The target was the human protein FAM72A, and the binder was a nanobody, a single antibody domain with three binding loops, CDR1 to CDR3. The site lay across several of the target's strands and their connecting loops, a surface that mixed exposed backbone with hydrophobic and charged side chains.

Target sequence: MSTNICSFKDRCVSILCCKFCKQVLSSRGMKAVLLADTEIDLFSTDIPPTNAVDFTGRCYFTKICKCKLKDIACLKCGNIVGYHVIVPCSSCLLSCNNGHFWMFHSQAVYDINRLDSTGVNVLLWGNLPEIEESTDEDVLNISAEECIR

Starting nanobody sequence: EVQLVESGGGVVQPGRSLRLSCAASGFTLDNNYLHWVRQAPGKGLEWIGNILNNDYTLYNPSLKSLVTISRDDSTNTLYLQMNSLRAEDTAIYYCARSEVREIGDGHPSRMDSWGKGTLVTVSS

Here is the predicted structure of the unmutated complex.
Amino acid sequence: MSTNICSFKDRCVSILCCKFCKQVLSSRGMKAVLLADTEIDLFSTDIPPTNAVDFTGRCYFTKICKCKLKDIACLKCGNIVGYHVIVPCSSCLLSCNNGHFWMFHSQAVYDINRLDSTGVNVLLWGNLPEIEESTDEDVLNISAEECIR
Amino acid sequence: EVQLVESGGGVVQPGRSLRLSCAASGFTLDNNYLHWVRQAPGKGLEWIGNILNNDYTLYNPSLKSLVTISRDDSTNTLYLQMNSLRAEDTAIYYCARSEVREIGDGHPSRMDSWGKGTLVTVSS
């Protein structure tokens, strides 16, 4: 089972910005949809964007599925821009998804495509440097990523 | 109908402390993010922080050491405590509400209800 068969390598990498104050929220954005309702567009990222957002409010569970979530707010303007999936439900884990646990609402965040090192082509997820992990968790070579919500 | 009314502004000397109030009516504070935002003369809006309840506050990092937000559910009132005031803290101070919304709602939580503000002038 190669995780790259259900693969997001050809997805564009985006810079995500707050619609309200224009602050850059993440340089590792991916367009996504909510798994429970694919008409709802989201953005996701893999690395915690904690330099630009922080948790606000308490943890809560989704009514559609029982994922445990916590909202995130832009630290510059205070608007709620998305949420973090603290504990995904089993149905979300079993779905084909990109493995991202940081989500941004498309009504609160906009994206800009990143260019690769040549400056000519759009940067793709398959071209990003691998993220260093512990040796016990060395997911081989090219990892699968899950889009959660 | 939702209303937010700020009070406690006025002229205050540098170095002093001031506590602003925001009286809420038309809703209970539960399940709402309540925000303090200020606007200095000639400047844009600056978000100070929010509160969901007294255990869950978030502050603008640039102001975190200078302010404390709290609320009193029995009086339906939001508070902003400001310490060691400086001339640059002169601003109109607003309270605002954003509702907690369900995931997949289609609309983000926005600051959709605002008070008219209370002026704080820090002047010797």
């Amino acid at each position: 089972m190669s995780t790259n068969i259900c693969s997001f390598k050809d997805r564009c990498v985006s810079i995500l910005c707050c619609k309200f104050c224009k602050q850059v929220l993440s340089s590792r954005g991916m367009k996504a949809v909510l798994l429970a309702d694919t008409e709802i567009d989201l953005f996701s990222t893999d690395i915690p964007p904690t330099n630009a957002v922080d948790f606000t409010g308490r943890c809560y569970f989704t009514k559609i599925c029982k994922c445990k979530l916590k909202d995130i707010a832009c630290l510059k303007c205070g608007n709620i821009v998305g949420y973090h999936v603290i504990v995904p439900c089993s149905s979300c884990l079993l779905s084909c998804n990109n493995g991202h646990f940081w989500m941004f609402h498309s009504q609160a965040v906009y994206d800009i495509n990143r260019l690769d090192s040549t400056g000519v082509n759009v940067l793709l997820w398959g071209n990003l440097p691998e993220i260093e992990e512990s040796t016990d968790e060395d997911v081989l070579n090219i990892s699968a990523e899950e889009c959660i919500r | 109908e939702v209303q937010l009314v700020e009070s406690g502004g006025g002229v205050v000397q540098p170095g002093r402390s001031l506590r602003l109030s925001c009286a809420a009516s038309g809703f209970t504070l539960d399940n709402n993010y309540l925000h303090w935002v200020r606007q200095a003369p000639g400047k844009g809006l600056e978000w100070i922080g929010n509160i969901l309840n007294n255990d869950y506050t978030l502050y603008n990092p640039s102001l975190k050491s200078l302010v404390t937000i709290s609320r009193d559910d029995s009086t339906n009132t939001l508070y902003l405590q400001m310490n060691s005031l400086r001339a640059e803290d002169t601003a109109i101070y607003y309270c605002a509400r954003s509702e907690v919304r369900e995931i997949g709602d289609g609309h983000p939580s926005r600051m959709d209800s605002w008070g008219k503000g209370t002026l704080v002038t820090v002047s010797s």

Every structure and outcome here was computed, and nothing was measured. Residues are numbered sequentially along each chain, not by an antibody scheme, and belong to the binder unless identified as the target's.

In the starting model, Y33, N50, L52 and Y56 gathered around target T56, G57 and R58, while W47, L58 and P61 met target L75. CDR3 spread from target K63 to target Q107. Each round was compared with the parent sequence, the best design up to that point.

## Round 1: R110H

R110H, in CDR3, was slightly favored by the calculation and entered the parent sequence. Arginine had rested against target F20, whereas the shorter histidine only grazed target N79. Elsewhere, E102 moved its salt bridge from target K63 to target R58, so the small gain may have reflected a resettling of the loop.

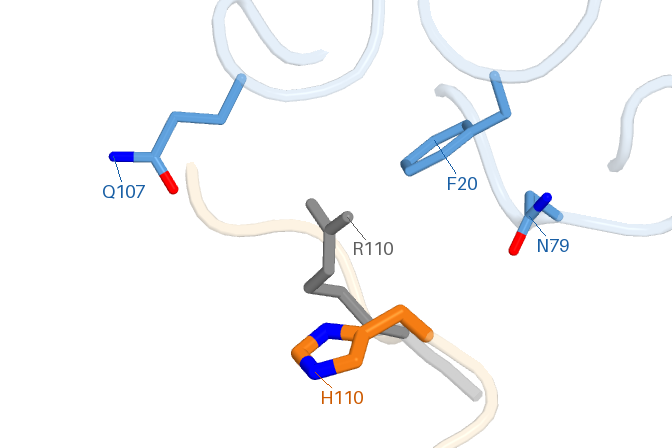
R110H, with the old side chain in gray, the new one in orange, and target F20, N79 and Q107 in blue. The close-ups each come from a single predicted structure, whose polar contacts are dashed; the discussion ignores those that don't recur across predictions.

## Round 2: H35T

H35T, in CDR1, was strongly disfavored. Histidine had made only marginal contact with target G78, yet the threonine variant could not be placed reliably on the target. So slight a contact did not explain the loss; perhaps histidine supported the neighboring loops.

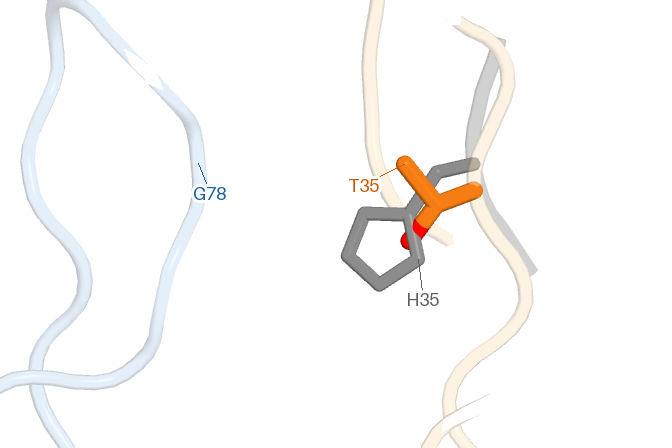
H35T beside target G78.

## Round 3: N53T+D105E

N53T+D105E left predicted binding essentially unchanged, and the parent sequence was kept. Neither original residue had a stable partner on the target. T53 in CDR2 just brushed target R58, and E105 in CDR3 remained unengaged, consistent with both lying outside the main interface in this pose.

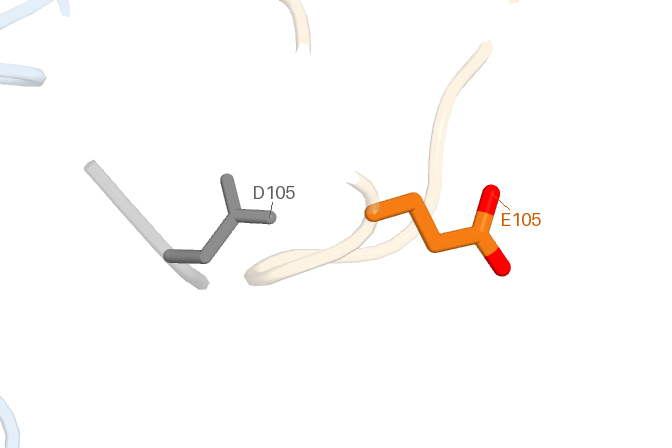
D105E, with the old binder superimposed on the new pose and no target residue near enough to draw.

## Round 4: D105E+M111K

D105E+M111K was predicted to weaken binding. In CDR3, methionine had lain against target G78; lysine instead formed hydrogen bonds to target N79 and the backbone of target C77. E105 scarcely reached target D71. Meanwhile N50 lost its hydrogen bond to target T56, suggesting that the new polar contacts came at a cost elsewhere.

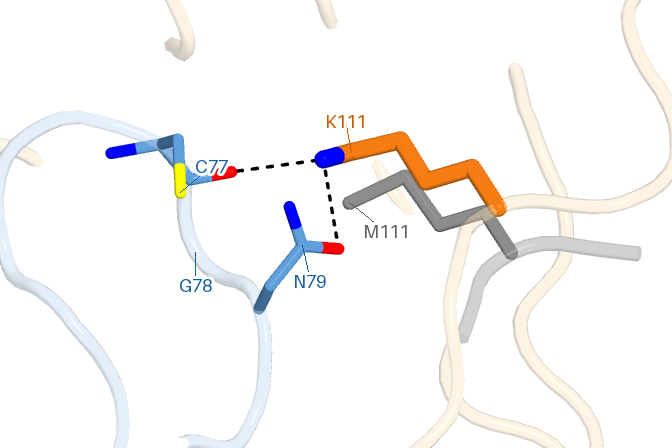
M111K with target C77, G78 and N79.

## Round 5: N31W+Y33N+G104L+D105V

N31W+Y33N+G104L+D105V was far inferior by the score and gave no trustworthy pose. In CDR1, N31 had hydrogen-bonded to target R58, and the Y33 ring had covered target T56, G57 and I80. G104 and D105 had contributed little direct contact. Losing the ring or crowding the glycine's position could have been responsible, but the four replacements were not separated.

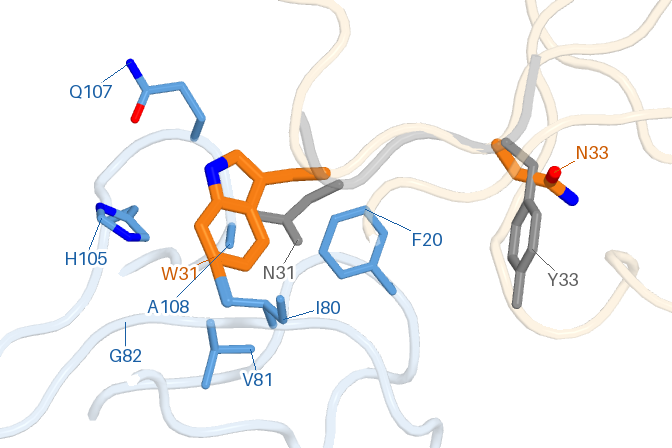
N31W and Y33N near target F20, I80, H105 and Q107, with the old binder superimposed on the new pose.

## Round 6: Y56N+E102R+D105L+H110Q

The calculation disfavored Y56N+E102R+D105L+H110Q. In CDR2, asparagine kept tyrosine's contact with target G57 but lost target R58, and the charge reversal at 102 removed the salt bridge to that same arginine. L105 reached target L34 and T62, and Q110 met target F20, but these additions apparently did not compensate.

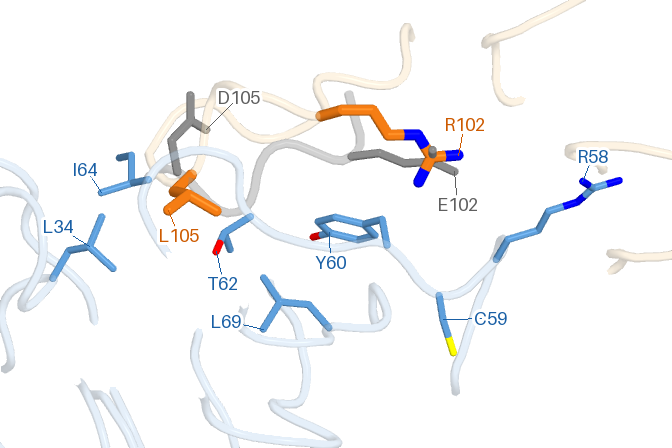
D105L and E102R with target L34, R58, Y60 and T62.

## Round 7: Y56L+L58Q+E102Y+S109P

Y56L+L58Q+E102Y+S109P was predicted to weaken binding greatly, and its placement on the target was uncertain. The set removed two partners of target R58 and made polar a leucine that had leaned on target D54 and L75. Proline may also have constrained CDR3 near target N79 and I80. No single replacement could be blamed.

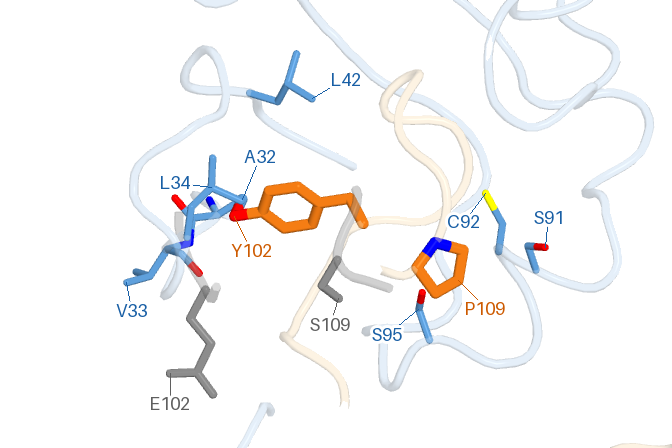
E102Y and S109P near target V33, L34, L42 and C92, with the old binder overlaid on the new pose.

## Round 8: Y56H+E99R+E102P+D105E

Y56H+E99R+E102P+D105E was inferior by the score. Histidine preserved tyrosine's contacts with target G57 and R58, position 99 stayed unengaged, and E105 only skimmed target Q107. The clearest loss was at 102, where proline gave up both the salt bridge to target R58 and the contact with target Y60, making it a plausible contributor.

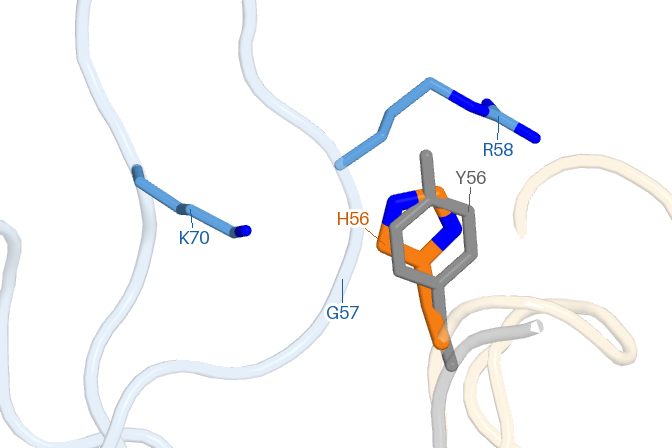
Y56H with target G57, R58 and K70.

## Round 9: L52D+E102W+G106Y+M111W

L52D+E102W+G106Y+M111W was heavily disfavored. All three aromatic residues found partners: W102 at target Y60, Y106 at target H105 and Q107, and W111 at target N79. However, the E102 salt bridge disappeared, D52 retained little of leucine's contact with target G57, and Y33 came away from target T56 and I80. The added bulk may have disturbed the existing fit.

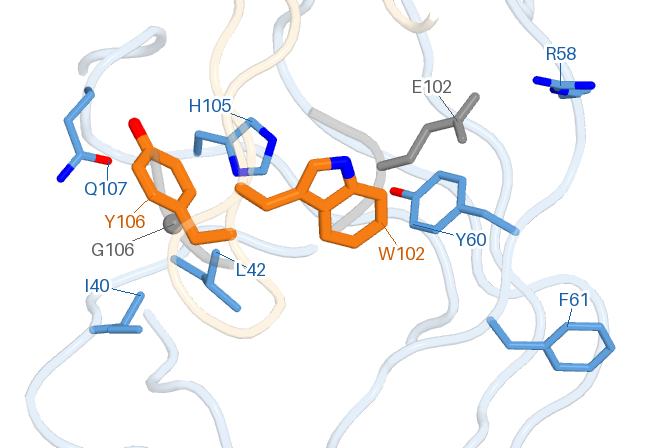
G106Y and E102W with target R58, Y60, H105 and Q107.

## Round 10: H110P+M111K

H110P+M111K was far inferior to the parent sequence by the score. Proline traded a glancing contact with target N79 for packing against target F20, and lysine again bonded to target C77 and N79. As in round 4, the bond from N50 to target T56 was lost. A stiffer CDR3 base might have added to the penalty.

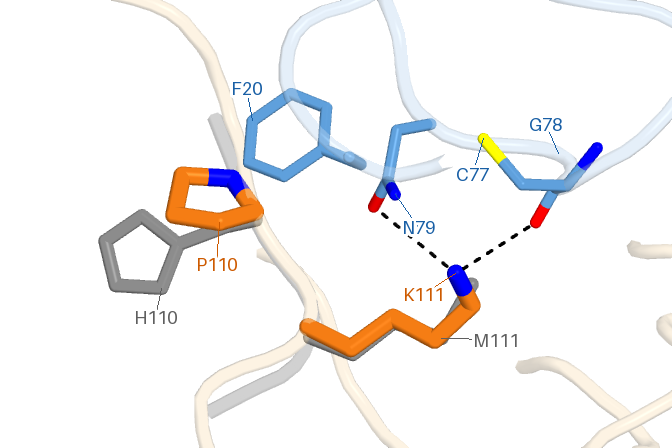
M111K and H110P with target F20, C77, G78 and N79.

## Round 11: Y56H+D105E+P108L+M111K

Y56H+D105E+P108L+M111K was predicted to strengthen binding greatly, and all four replacements were carried forward. Unlike the unengaged aspartate, E105 settled against target L34 and T62, with its backbone hydrogen-bonded to target Y60. K111 bonded to target C77 and N79, H56 kept the contacts with target G57 and R58, and L108 kept those with target H105 and Q107.

D105E+M111K had been disfavored in round 4, so adding Y56H+P108L changed the result. One reading is that removing proline freed CDR3 to seat E105, although P108L was never tested alone.

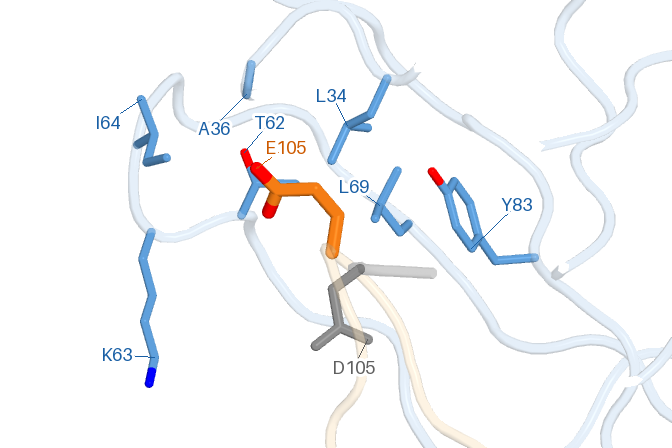
D105E among target L34, T62, L69 and Y83.

## Round 12: I103H+K111N

I103H+K111N was slightly superior by the score and became the parent sequence. Histidine lay against target H105 and Q107, as isoleucine had, and its polar ring added a hydrogen bond to that glutamine. N111 gave up lysine's bonds to target C77 and N79, which suggested that they were dispensable here.

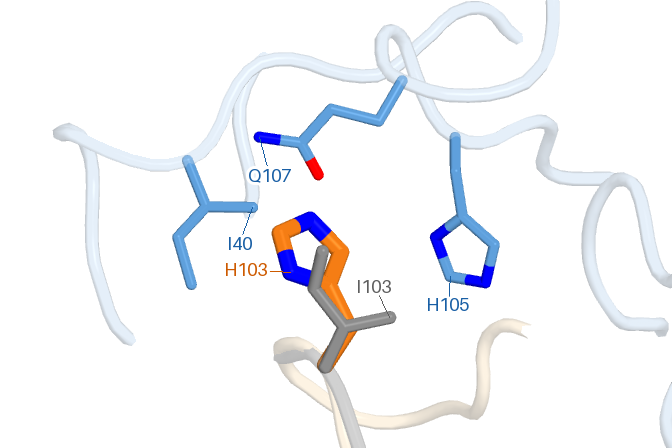
I103H with target I40, H105 and Q107.

## Round 13: E105V

E105V was strongly disfavored by the calculation. Glutamate had fitted against target L34, T62 and Y83 and hydrogen-bonded to the tyrosine. With valine the pose shifted, placing this residue by target F20, H105 and A108 and separating Y33 from target T56. A short side chain branching close to the backbone probably could not fill the original site.

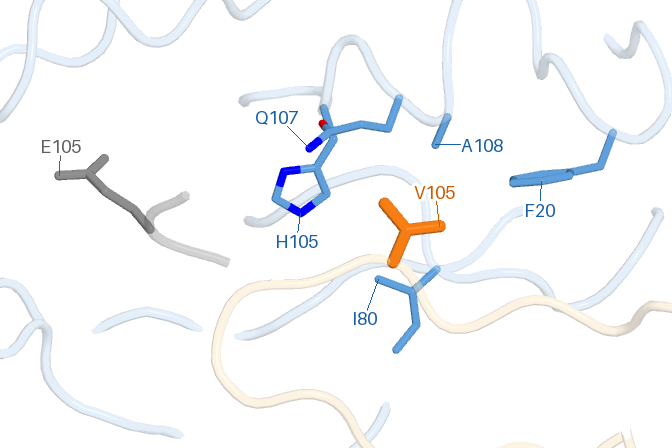
E105V near target F20, H105 and A108, with the old binder overlaid on the new pose.

## Round 14: N31D+H56Y+E99R+H103I

N31D+H56Y+E99R+H103I was predicted to weaken binding slightly. Positions 31 and 99 had no lasting target contact before or after. Tyrosine and isoleucine still provided packing, but the histidines' hydrogen bonds to the target's G57 backbone and Q107 were gone, which could account for a small penalty.

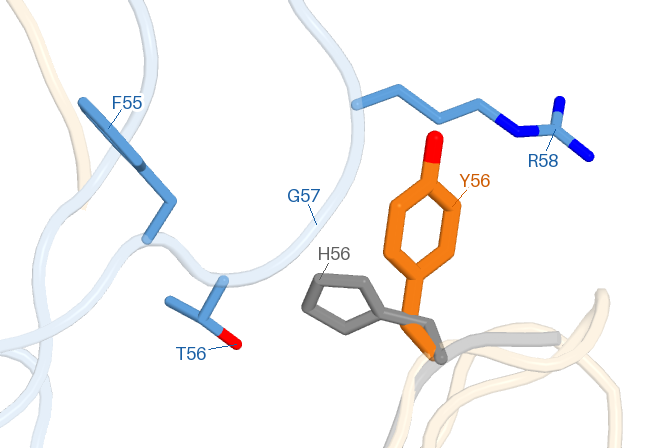
H56Y with target F55, T56, G57 and R58.

## Round 15: T57V+E99R+E102R+H103I

T57V+E99R+E102R+H103I was far inferior by the score. E102 had formed a salt bridge with target K63, and arginine now put a positive charge beside that lysine. I103 hardly reached target H105 and Q107, while positions 57 and 99 stayed unengaged. Since round 14 shared E99R+H103I and lost little, charge repulsion was a likely, though unisolated, cause.

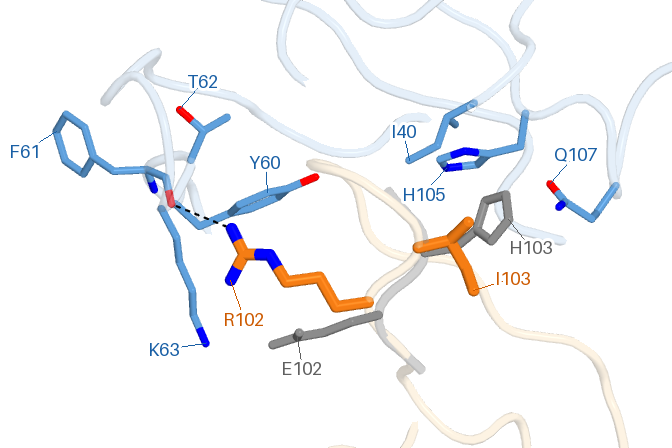
E102R and H103I with target Y60, K63, H105 and Q107.

## Round 16: Y33H+G104I+G106H+N111L

The calculation strongly disfavored Y33H+G104I+G106H+N111L and yielded no dependable pose. Y33 had hydrogen-bonded to target T56 and the backbone of target G57, whereas N111 had only brushed target N79. G104 had sat near target L34 and I40, and G106 near target Y60 and Y83. Shortening the tyrosine or enlarging the glycines may have prevented a close fit.

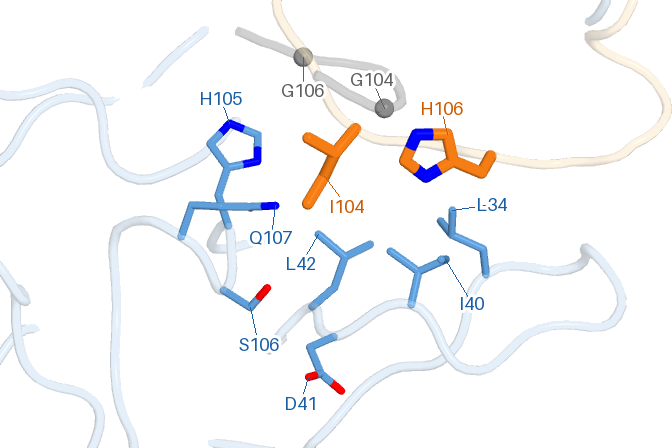
G104I and G106H with target L34, I40, H105 and Q107.

## Round 17: E105L

E105L was about neutral by the score, so glutamate stayed. Leucine reproduced the packing against target L34, T62 and Y83 and kept the bond from its own backbone to target Y60, losing the hydrogen bond to target Y83. Taken with the valine result, this suggested that reach and shape mattered more here than charge.

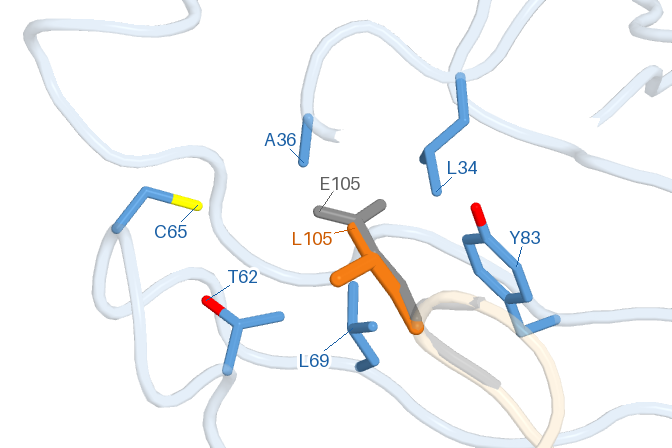
E105L among target L34, T62, L69 and Y83.

## Round 18: L34M+R101K+H103I+H110P

L34M+R101K+H103I+H110P was predicted to weaken binding. Binder positions 34 and 101 held no persistent contact in either form, and P110 gained only a faint one with target N79. Isoleucine could not keep histidine's hydrogen bond to target Q107, and H56 and E105 also lost bonds to target G57 and Y83. These polar losses may together have explained the decline.

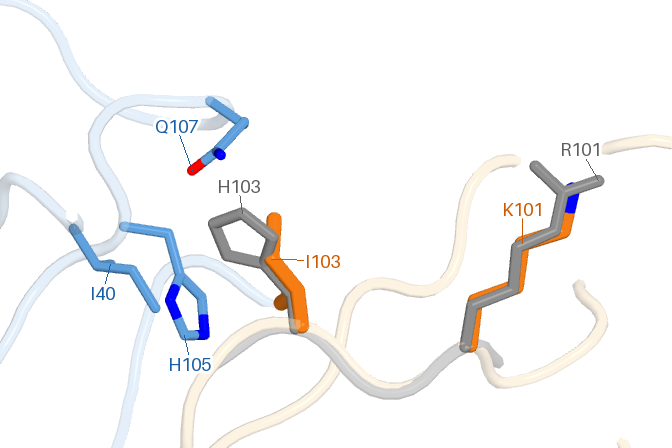
H103I and R101K with target I40, H105 and Q107.

## Round 19: E102P+L108I

E102P+L108I was disfavored by the calculation. Proline abolished the salt bridge to target K63, while isoleucine kept leucine's contact with target H105 but not with target Q107. H103 also lost its bond to that glutamine. Either replacement could have loosened the fit of CDR3.

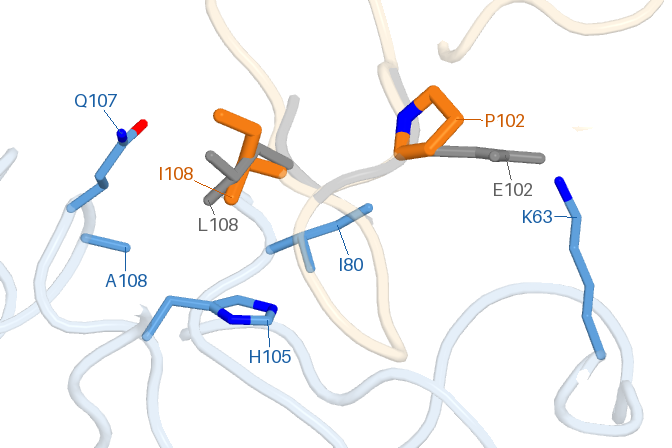
L108I and E102P with target K63, I80, H105 and Q107.

## The final design and the target's preferences

The best design was that of round 12, which was far superior to the start by the score and had a confidently predicted interface. It differed from the start by Y56H+I103H+D105E+P108L+R110H+M111N.

Final sequence: EVQLVESGGGVVQPGRSLRLSCAASGFTLDNNYLHWVRQAPGKGLEWIGNILNNDHTLYNPSLKSLVTISRDDSTNTLYLQMNSLRAEDTAIYYCARSEVREHGEGHLSHNDSWGKGTLVTVSS

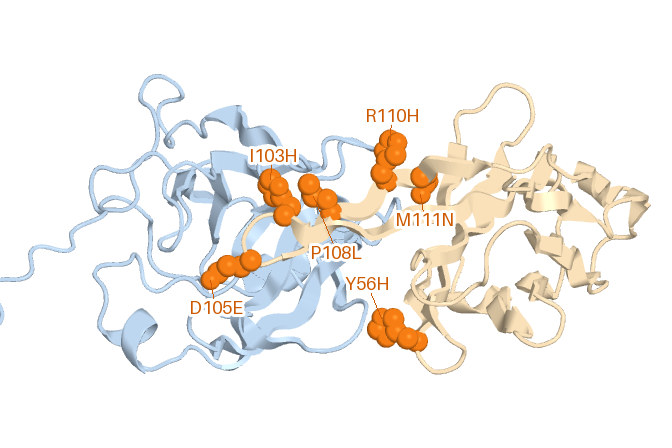
The final complex, with the target in pale blue, the binder in pale orange, and side chains that differ from the start as orange spheres.

The predictions favored a binder that held the target's T56 and G57 with rings capable of hydrogen bonding, Y33 and H56, and covered target L75 with the hydrophobic W47, L58 and P61. In CDR3, they favored an acid at 102 near target K63, and histidine at 103 with leucine at 108 against target H105 and Q107. At 105, either glutamate or leucine suited the site formed by target L34, T62 and Y83. H107 and S109 completed the modelled interface by bonding to target D71 and the backbone of target I80.

The clearest replacements to avoid were valine at 105 and threonine at 35, each strongly disfavored alone. Evidence from combinations, which was less certain, also argued against removing the acid at 102, replacing Y33, enlarging the glycines at 104 and 106, or placing proline at 109 or 110. Across the series, added contacts did not by themselves strengthen predicted binding, and their value appeared to depend on how the rest of the interface settled around them.